Designing a minibinder against an archaeal HicB-like antitoxin

The target is an archaeal HicB-like antitoxin of toxin-antitoxin system domain-containing protein.

Target sequence, possibly one domain of the protein: MNIEMENQLSCNVSIITEKIDDKLVYLARCEELGISDFGDTIEEALKHLKTSLNLLIKYDSSKAEPLKKMQPLFTTRLFL

Starting binder: MDEEFEWLVKNYKKALKLARKSGKSSKAIKTVNDSLVRIFKAMKPSFGDVDDEIRKELIELYEEIMKLRKQ

Predicted complex (target, then binder):
Amino acid sequence: MNIEMENQLSCNVSIITEKIDDKLVYLARCEELGISDFGDTIEEALKHLKTSLNLLIKYDSSKAEPLKKMQPLFTTRLFL
Amino acid sequence: MDEEFEWLVKNYKKALKLARKSGKSSKAIKTVNDSLVRIFKAMKPSFGDVDDEIRKELIELYEEIMKLRKQ
């Protein structure tokens, strides 16, 4: 992929779950911008997050800059 | 444009209900509420272009979320 092409935005997403009032809620977070949204399924949470990100970028285009470069996120757990 | 603001109103209502059910202990829900505040602030300069009823409802929901953030 040519990273100098400015036609595709992407982000790293983390998903956590929380049980609220006997229902499981999925919370999706865009790691680059710290924007989160939620849903009753992973797919719904991602769809809502995508909508929220698109709204933010449409009305504040400077927020697109961190999403132009594909930088993968690697995570691990370190035992102390 | 009205569809985007209507979506935001619906999402704010859901987030507010979720925050009230979870109380103040859910950091993840607080993060969702904080995100909606950021999106609201970005869209606020365009509120003059929306139907009066949608604009009023959105402002009321924003104020409710702001109260929860400060607690």
């Amino acid at each position: 992929m040519n990273i100098e092409m400015e036609n595709q935005l992407s982000c790293n997403v983390s998903i956590i779950t929380e049980k609220i009032d006997d229902k499981l809620v999925y919370l999706a977070r865009c790691e680059e911008l710290g924007i989160s949204d939620f849903g009753d399924t992973i797919e719904e949470a991602l769809k809502h997050l995508k909508t929220s990100l698109n709204l933010l970028i449409k009305y504040d285009s400077s927020k697109a800059e961190p999403l132009k470069k594909m930088q993968p996120l690697f995570t691990t757990r370190l035992f102390l | 444009m009205d569809e985007e603001f209507e979506w935001l109103v619906k999402n704010y209502k859901k987030a507010l209900k979720l925050a009230r059910k979870s109380g103040k202990s859910s950091k993840a829900i607080k993060t969702v509420n904080d995100s909606l505040v950021r999106i609201f602030k970005a869209m606020k300069p365009s509120f003059g272009d929306v139907d009066d009823e949608i604009r009023k409802e959105l402002i009321e929901l924003y104020e409710e979320i702001m109260k929860l953030r400060k607690q």

Every structure here is computed, and every statement about binding is inferred from those structures, with nothing measured.

The starting binder is our first template. Its E4, in the first helix, lies against target L55 and K58, with a salt bridge to K58 and a hydrogen bond to Y59. What happens when E4D shortens this acid?

Prediction: The variant is expected to be a stronger binder and becomes the template. D4 keeps those interactions and also packs against Y59, although binder W7 and A15 lose touch with target H48 and F38. The shorter, less flexible chain may hold the same charge in a snugger fit.

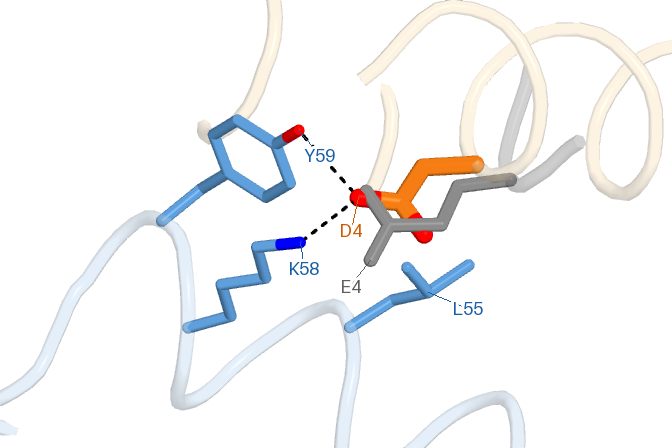
E4D beside target L55, K58 and Y59, with the old side chain gray, the new one orange and target residues blue. The close-ups each come from a single predicted structure, whose polar contacts are dashed; the description keeps to bonds found in a majority of the models.

Next door, binder F5 rests against target Y59. What does adding a hydroxyl with F5Y do?

Prediction: Binding is essentially unchanged, so F5 stays. Y5 only grazes Y59, while binder W7 regains target H48. The hydroxyl appears to find no useful partner.

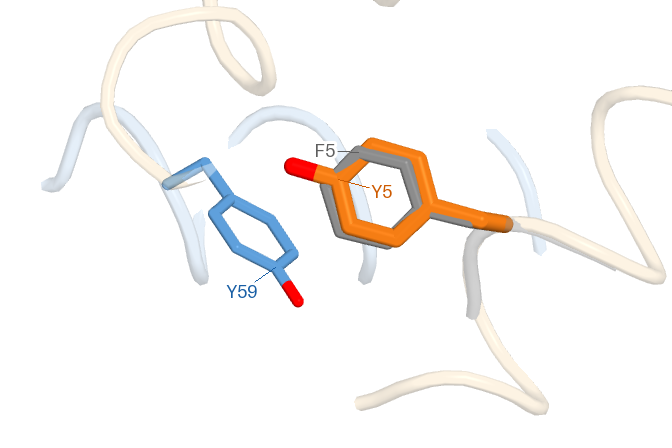
F5Y with target Y59.

Binder M43, in the second helix, also lies against target Y59. How does the smaller, polar side chain of M43N fare?

Prediction: It is a much poorer predicted binder, and M43 is kept. N43 still touches Y59, though binder D4 stops packing on that ring. The contacts alone hardly explain so large a drop, but an amide probably suits the greasy surface of target L55 and Y59 less well than methionine.

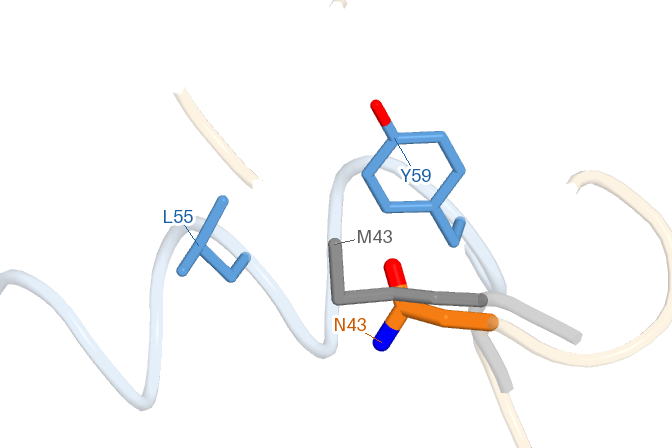
M43N with target L55 and Y59.

Binder A42 is another second-helix neighbor of target Y59. What comes of introducing a charge with A42E?

Prediction: There is no clear gain or loss, and the template stands. E42 trades Y59 for target L56 and D60 and forms a salt bridge with K63. Since D60 is also negative, repulsion may cancel the attraction.

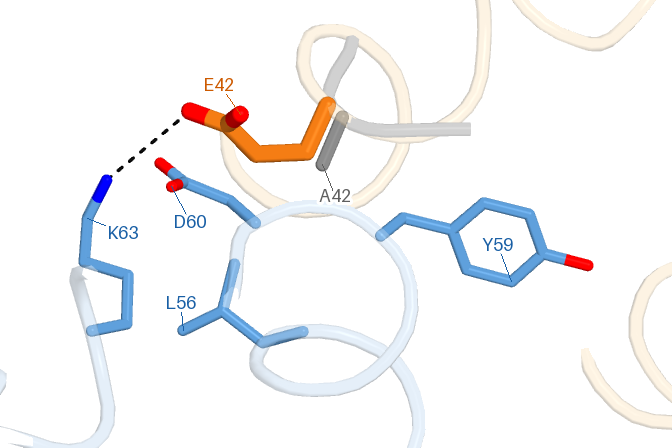
A42E among target L56, Y59, D60 and K63.

Early in the second helix, binder I29 meets I20 on a target strand. Does moving the side chain's branch point with I29L matter?

Prediction: The variant is about as likely to bind, by the model, and is not adopted. L29 meets I20 too, which suggests that either hydrophobic shape will serve.

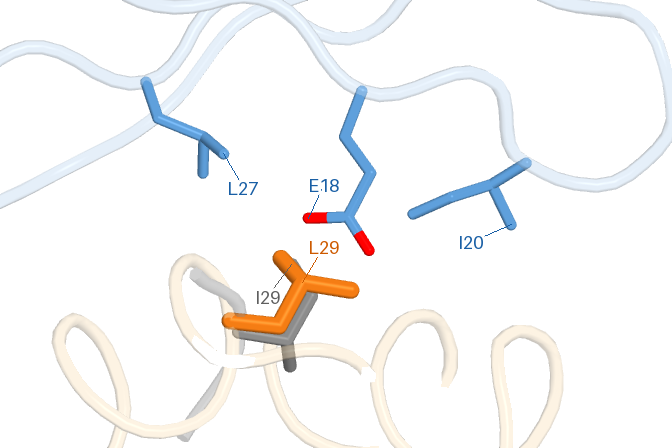
I29L near target E18, I20 and L27.

In the loop after the second helix, binder S46 touches target Y59. What follows from the much larger side chain of S46F?

Prediction: This design is predicted to bind more tightly and becomes the template. F46 has the same partner, Y59, but an aromatic ring can cover more of a tyrosine than serine can, which probably accounts for the gain.

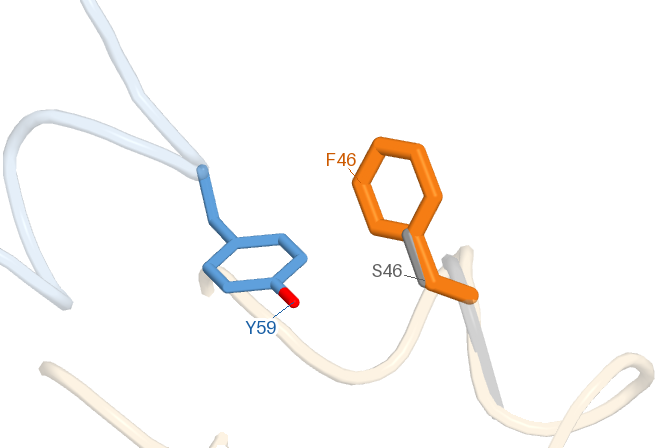
S46F with target Y59.

Now consider N11K, K14A, T31N and M66Q together. In the binder's first helix, N11 hydrogen-bonds to target D37 and K14 lies on target F38. T31, in the second helix, brushes target S36, and M66, in the third, has no steady partner. How does the combination do?

Prediction: It is a predicted gain, and all four substitutions enter the template. K11 forms a salt bridge with target D37, hydrogen-bonds to T51, S52 and the H48 backbone, and packs along T51, S52 and L55. A14 still touches F38, N31 skims target R29 and S36, and Q66 has no steady contact. Lysine's reach and charge offer a plausible explanation, but no substitution is tested alone, so the credit belongs to the set.

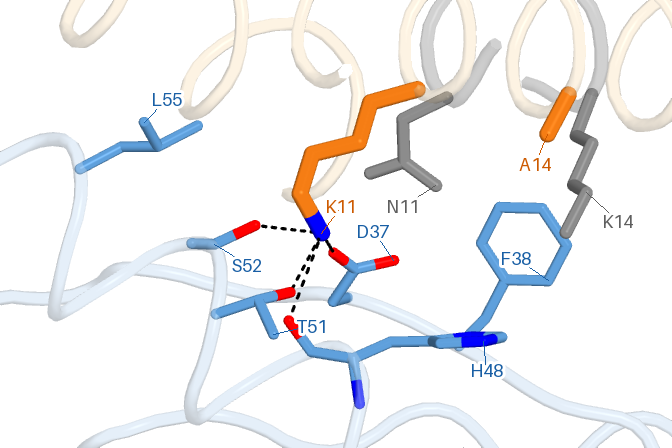
N11K and K14A with target D37, F38, H48, T51, S52 and L55.

Late in the first helix, binder S22 sits against target I20. What does the longer polar chain of S22Q bring?

Prediction: Binding stays about level, and S22 remains. Q22 gives up I20 and hydrogen-bonds to target E18, apparently an even trade.

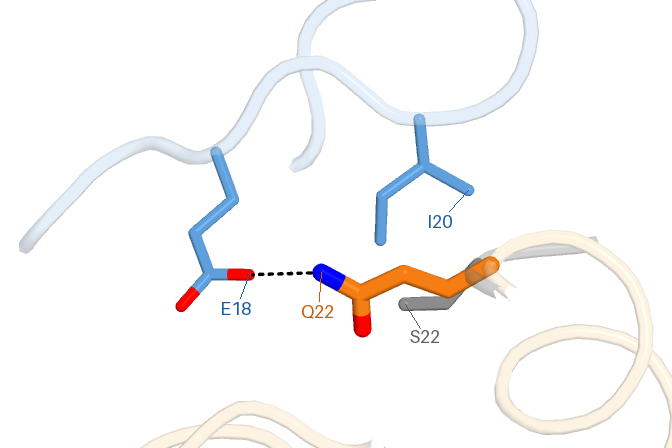
S22Q with target E18 and I20.

Binder W7, in the first helix, packs against target T51. What happens when W7I removes its rings?

Prediction: Little changes, and the template keeps W7. I7 only brushes target T51 and L55, and binder K11 loses its hydrogen bond to T51 and its packing on L55. The tryptophan seems to contribute less than its size suggests.

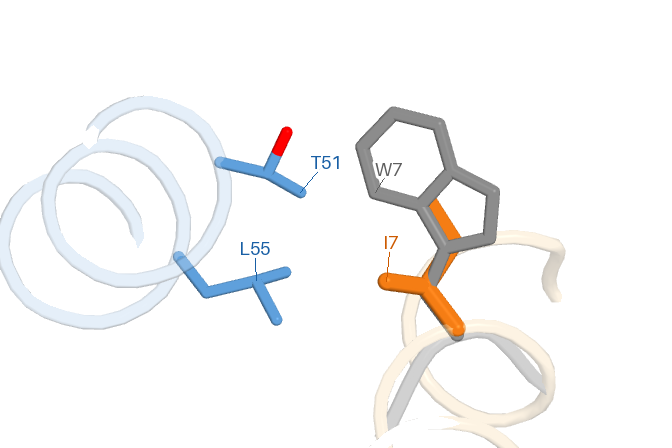
W7I with target T51 and L55.

This round combines D2G, A14S, R38K and M43I. Binder D2, near the N-terminus, has no steady partner, and A14 touches target F38. In the second helix, R38 hydrogen-bonds to the target L33 backbone and lies on I35, while M43 now covers both L55 and Y59. What is the net effect?

Prediction: The variant is expected to be a weaker binder and is dropped. G2 makes no lasting contact, S14 scarcely reaches F38, and K38 preserves the arginine's interactions. I43 keeps Y59 but loses L55, and binder K11 loses its hydrogen bonds to target H48, T51 and S52. Thinner hydrophobic packing or the disturbed lysine could be responsible, but this round cannot separate the causes.

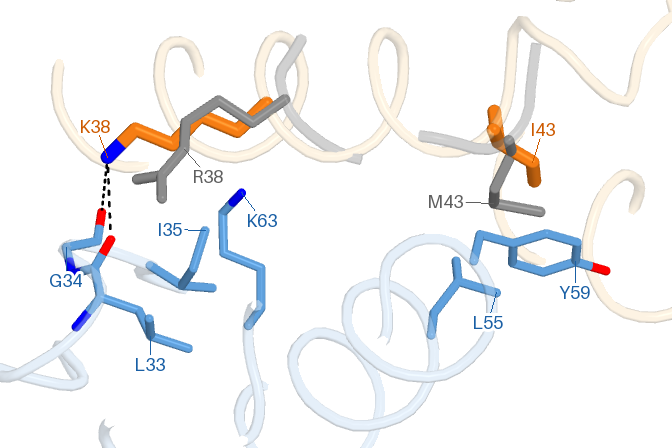
R38K and M43I with target L33, I35, L55 and Y59.

Binder I65, in the third helix, makes no steady contact with the target. What should we expect from I65A?

Prediction: It is predicted to bind more weakly, so I65 stays. A65 has no steady partner either, yet binder K11 loses its hold on target T51 and the H48 backbone. Perhaps isoleucine supports the binder's own fold and so helps position the interface, although the target contacts cannot establish that.

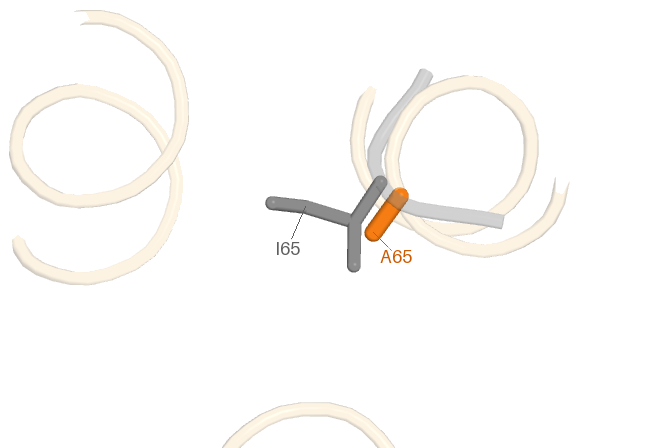
I65A, with no target residue close enough to draw.

Binder K56 is also in the third helix and lacks a target partner. What does removing its charge with K56Q do?

Prediction: The outcome is about even, and the template is unchanged. Q56 likewise stays clear of the target, so this charge probably matters little to the interface.

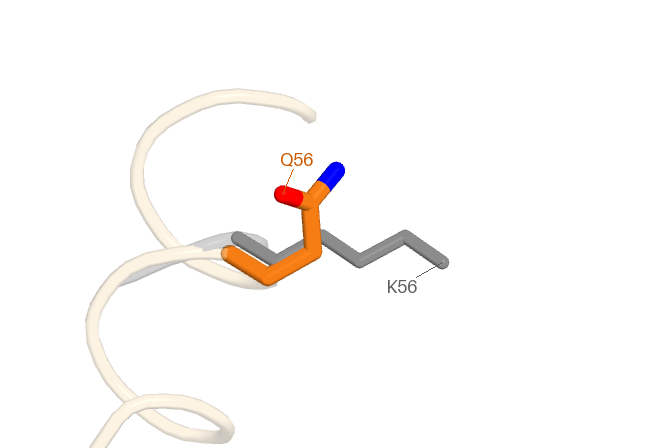
K56Q, with no target residue within drawing range.

Binder D52, near the start of that helix, has no steady target contact. How does the rigid proline of D52P fare?

Prediction: It is neither a better nor a poorer predicted binder, and is not carried forward. P52 gains no partner. Proline often disrupts helices but is commonly tolerated in their first turn, which may apply here.

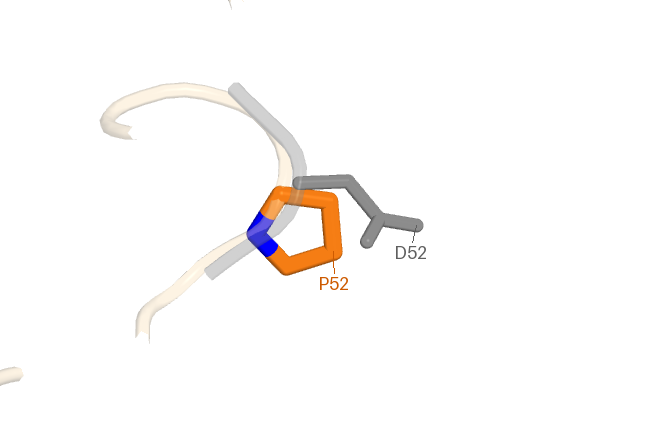
D52P, with no target residue near enough to show.

Next come F5L, A28S, S35G and M43E together. Binder F5 now only grazes target Y59. In the second helix, A28 sits on target I16 and L27, S35 touches target I35 and hydrogen-bonds to the S36 backbone, and M43 covers L55 and Y59. Where does this set lead?

Prediction: It leads to a large predicted loss and is discarded. L5 has no steady contact, while S28 keeps both partners. G35 loses the hydrogen bond and hardly meets I35, and E43 retains only Y59. A flexible glycine in the helix and a charge on a hydrophobic patch are both suspects, though neither is isolated.

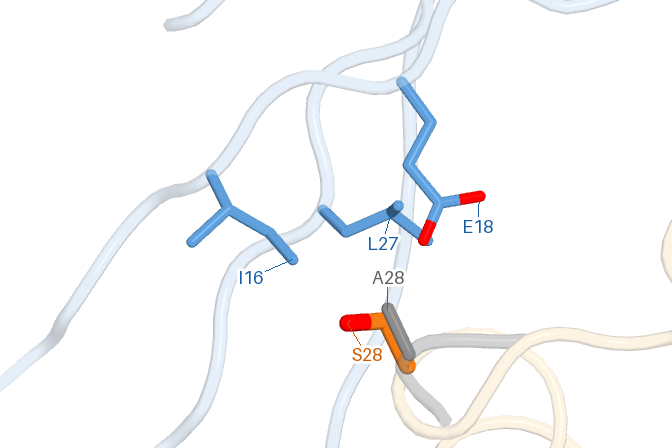
A28S with target I16, E18 and L27.

Return to binder S35, beside target I35 and hydrogen-bonded to the S36 backbone. What does S35Q do by itself?

Prediction: The variant is far less likely to bind, by the model, so serine stays. Q35 packs on target I35 and S36 and hydrogen-bonds to S52, but the bond to the strand's backbone is gone. Binder K11 also loses target H48 and T51. Serine's short hydroxyl-bearing chain probably fits this spot in a way that neither glutamine nor glycine can reproduce.

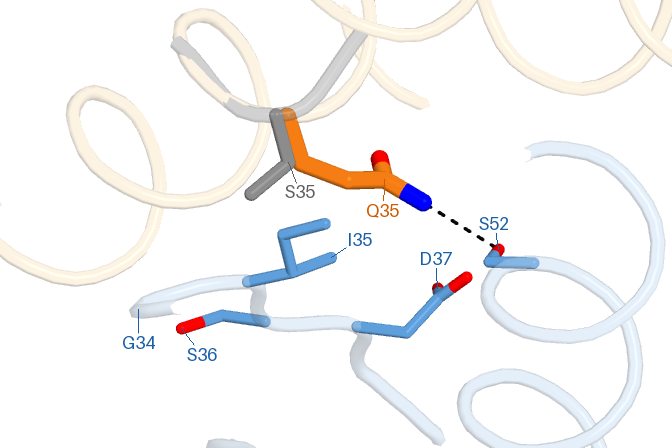
S35Q among target G34, I35, S36, D37 and S52.

Consider D4Y, A14L, S26L and S35I. Binder D4 engages target L55, K58 and Y59, and A14 touches F38. S26, in the loop between the first two helices, hydrogen-bonds to target E18, and S35 to the S36 backbone. How do larger, more hydrophobic side chains fare at these sites?

Prediction: This is expected to be a far weaker binder, and the template is retained. The model cannot place it on the target with confidence, so new contacts cannot be described. The set removes an acid and serine hydroxyls that had partners while adding bulk, and any of these changes could contribute.

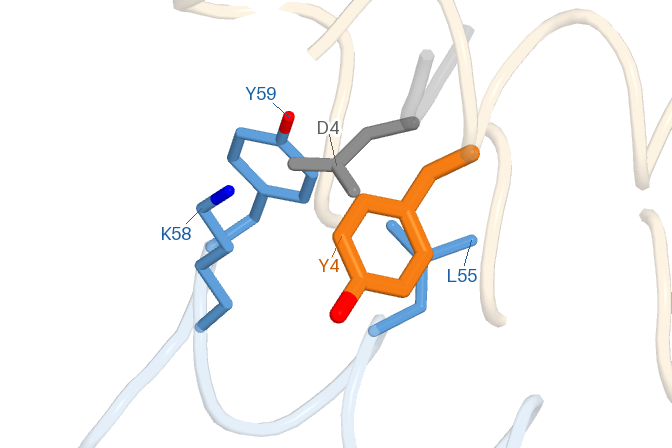
D4Y with target L55, K58 and Y59.

Binder R38 reaches the target L33 backbone with a hydrogen bond and rests on I35. What results from R38T?

Prediction: Binding is much the same, and R38 remains. T38 loses the hydrogen bond but packs on target I35 and L56, while binder I39 loses target L55. That backbone bond appears dispensable, perhaps because the new packing compensates.

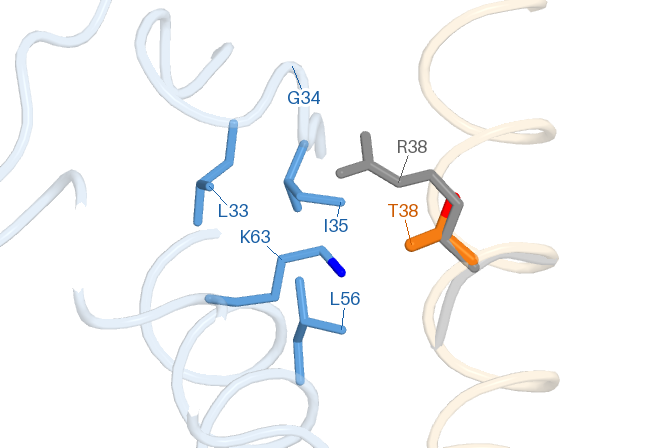
R38T near target L33, I35 and L56.

Binder A28 sets its methyl group against target I16 and L27. What happens when A28G removes it?

Prediction: The change is roughly neutral and is not adopted. G28 loses that packing, but its backbone hydrogen-bonds to target E18, which may offset the loss.

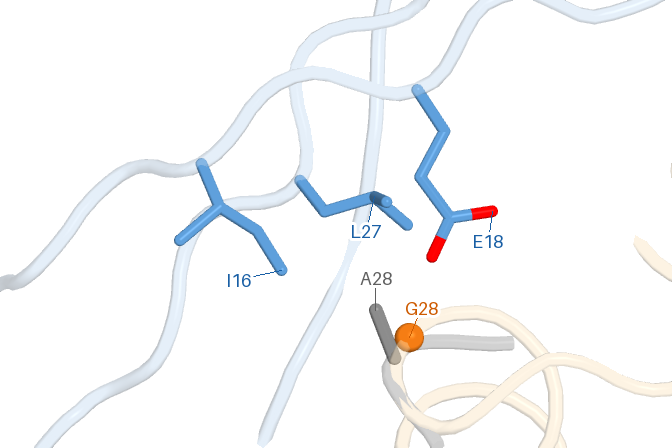
A28G with target I16, E18 and L27.

The best design overall is the template carrying E4D, N11K, K14A, T31N, S46F and M66Q. It is predicted to bind far more tightly than the starting binder, and its interface is modelled with confidence.

Final sequence: MDEDFEWLVKKYKAALKLARKSGKSSKAIKNVNDSLVRIFKAMKPFFGDVDDEIRKELIELYEEIQKLRKQ

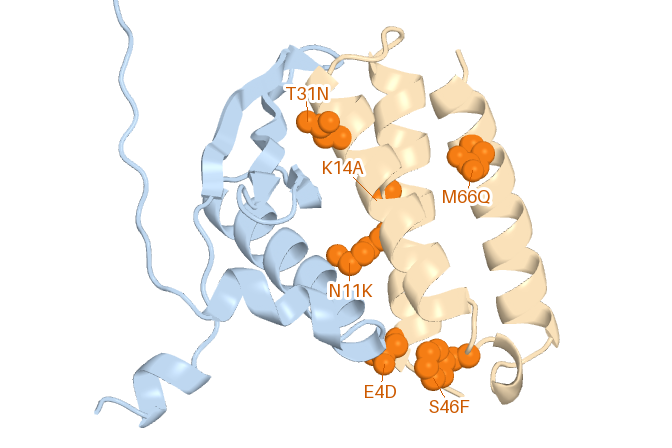
The final complex, with the target pale blue, the binder pale orange and the side chains that differ from the start as orange spheres.

What, then, does this target want? Around its helical L55, K58 and Y59, the predictions favor a short acid at binder position 4, methionine at 43 and an aromatic ring at 46. Along its strands, they favor serine at 35, bonded to the target S36 backbone. Lysine at 11, linking target D37 to T51 and S52, belongs to the favored design, although its benefit is seen only as part of a set.

The modelled interface also rests on hydrophobic binder residues that no round varies: L18 on target I20, V25 and F38, V32 on S36 through F38, and I39 on S52 and L55. Binder S26 adds a hydrogen bond to target E18. Positions 5, 7, 22, 28, 29, 38, 42, 52 and 56 each tolerate the single substitution tried, without a predicted gain.

The predictions argue against a polar replacement at binder position 43, a longer side chain in place of S35, and adding hydrophobic bulk at several sites at once at the expense of polar partnerships. They also favor keeping a substantial hydrophobic side chain at 65, even though it makes no steady contact with the target.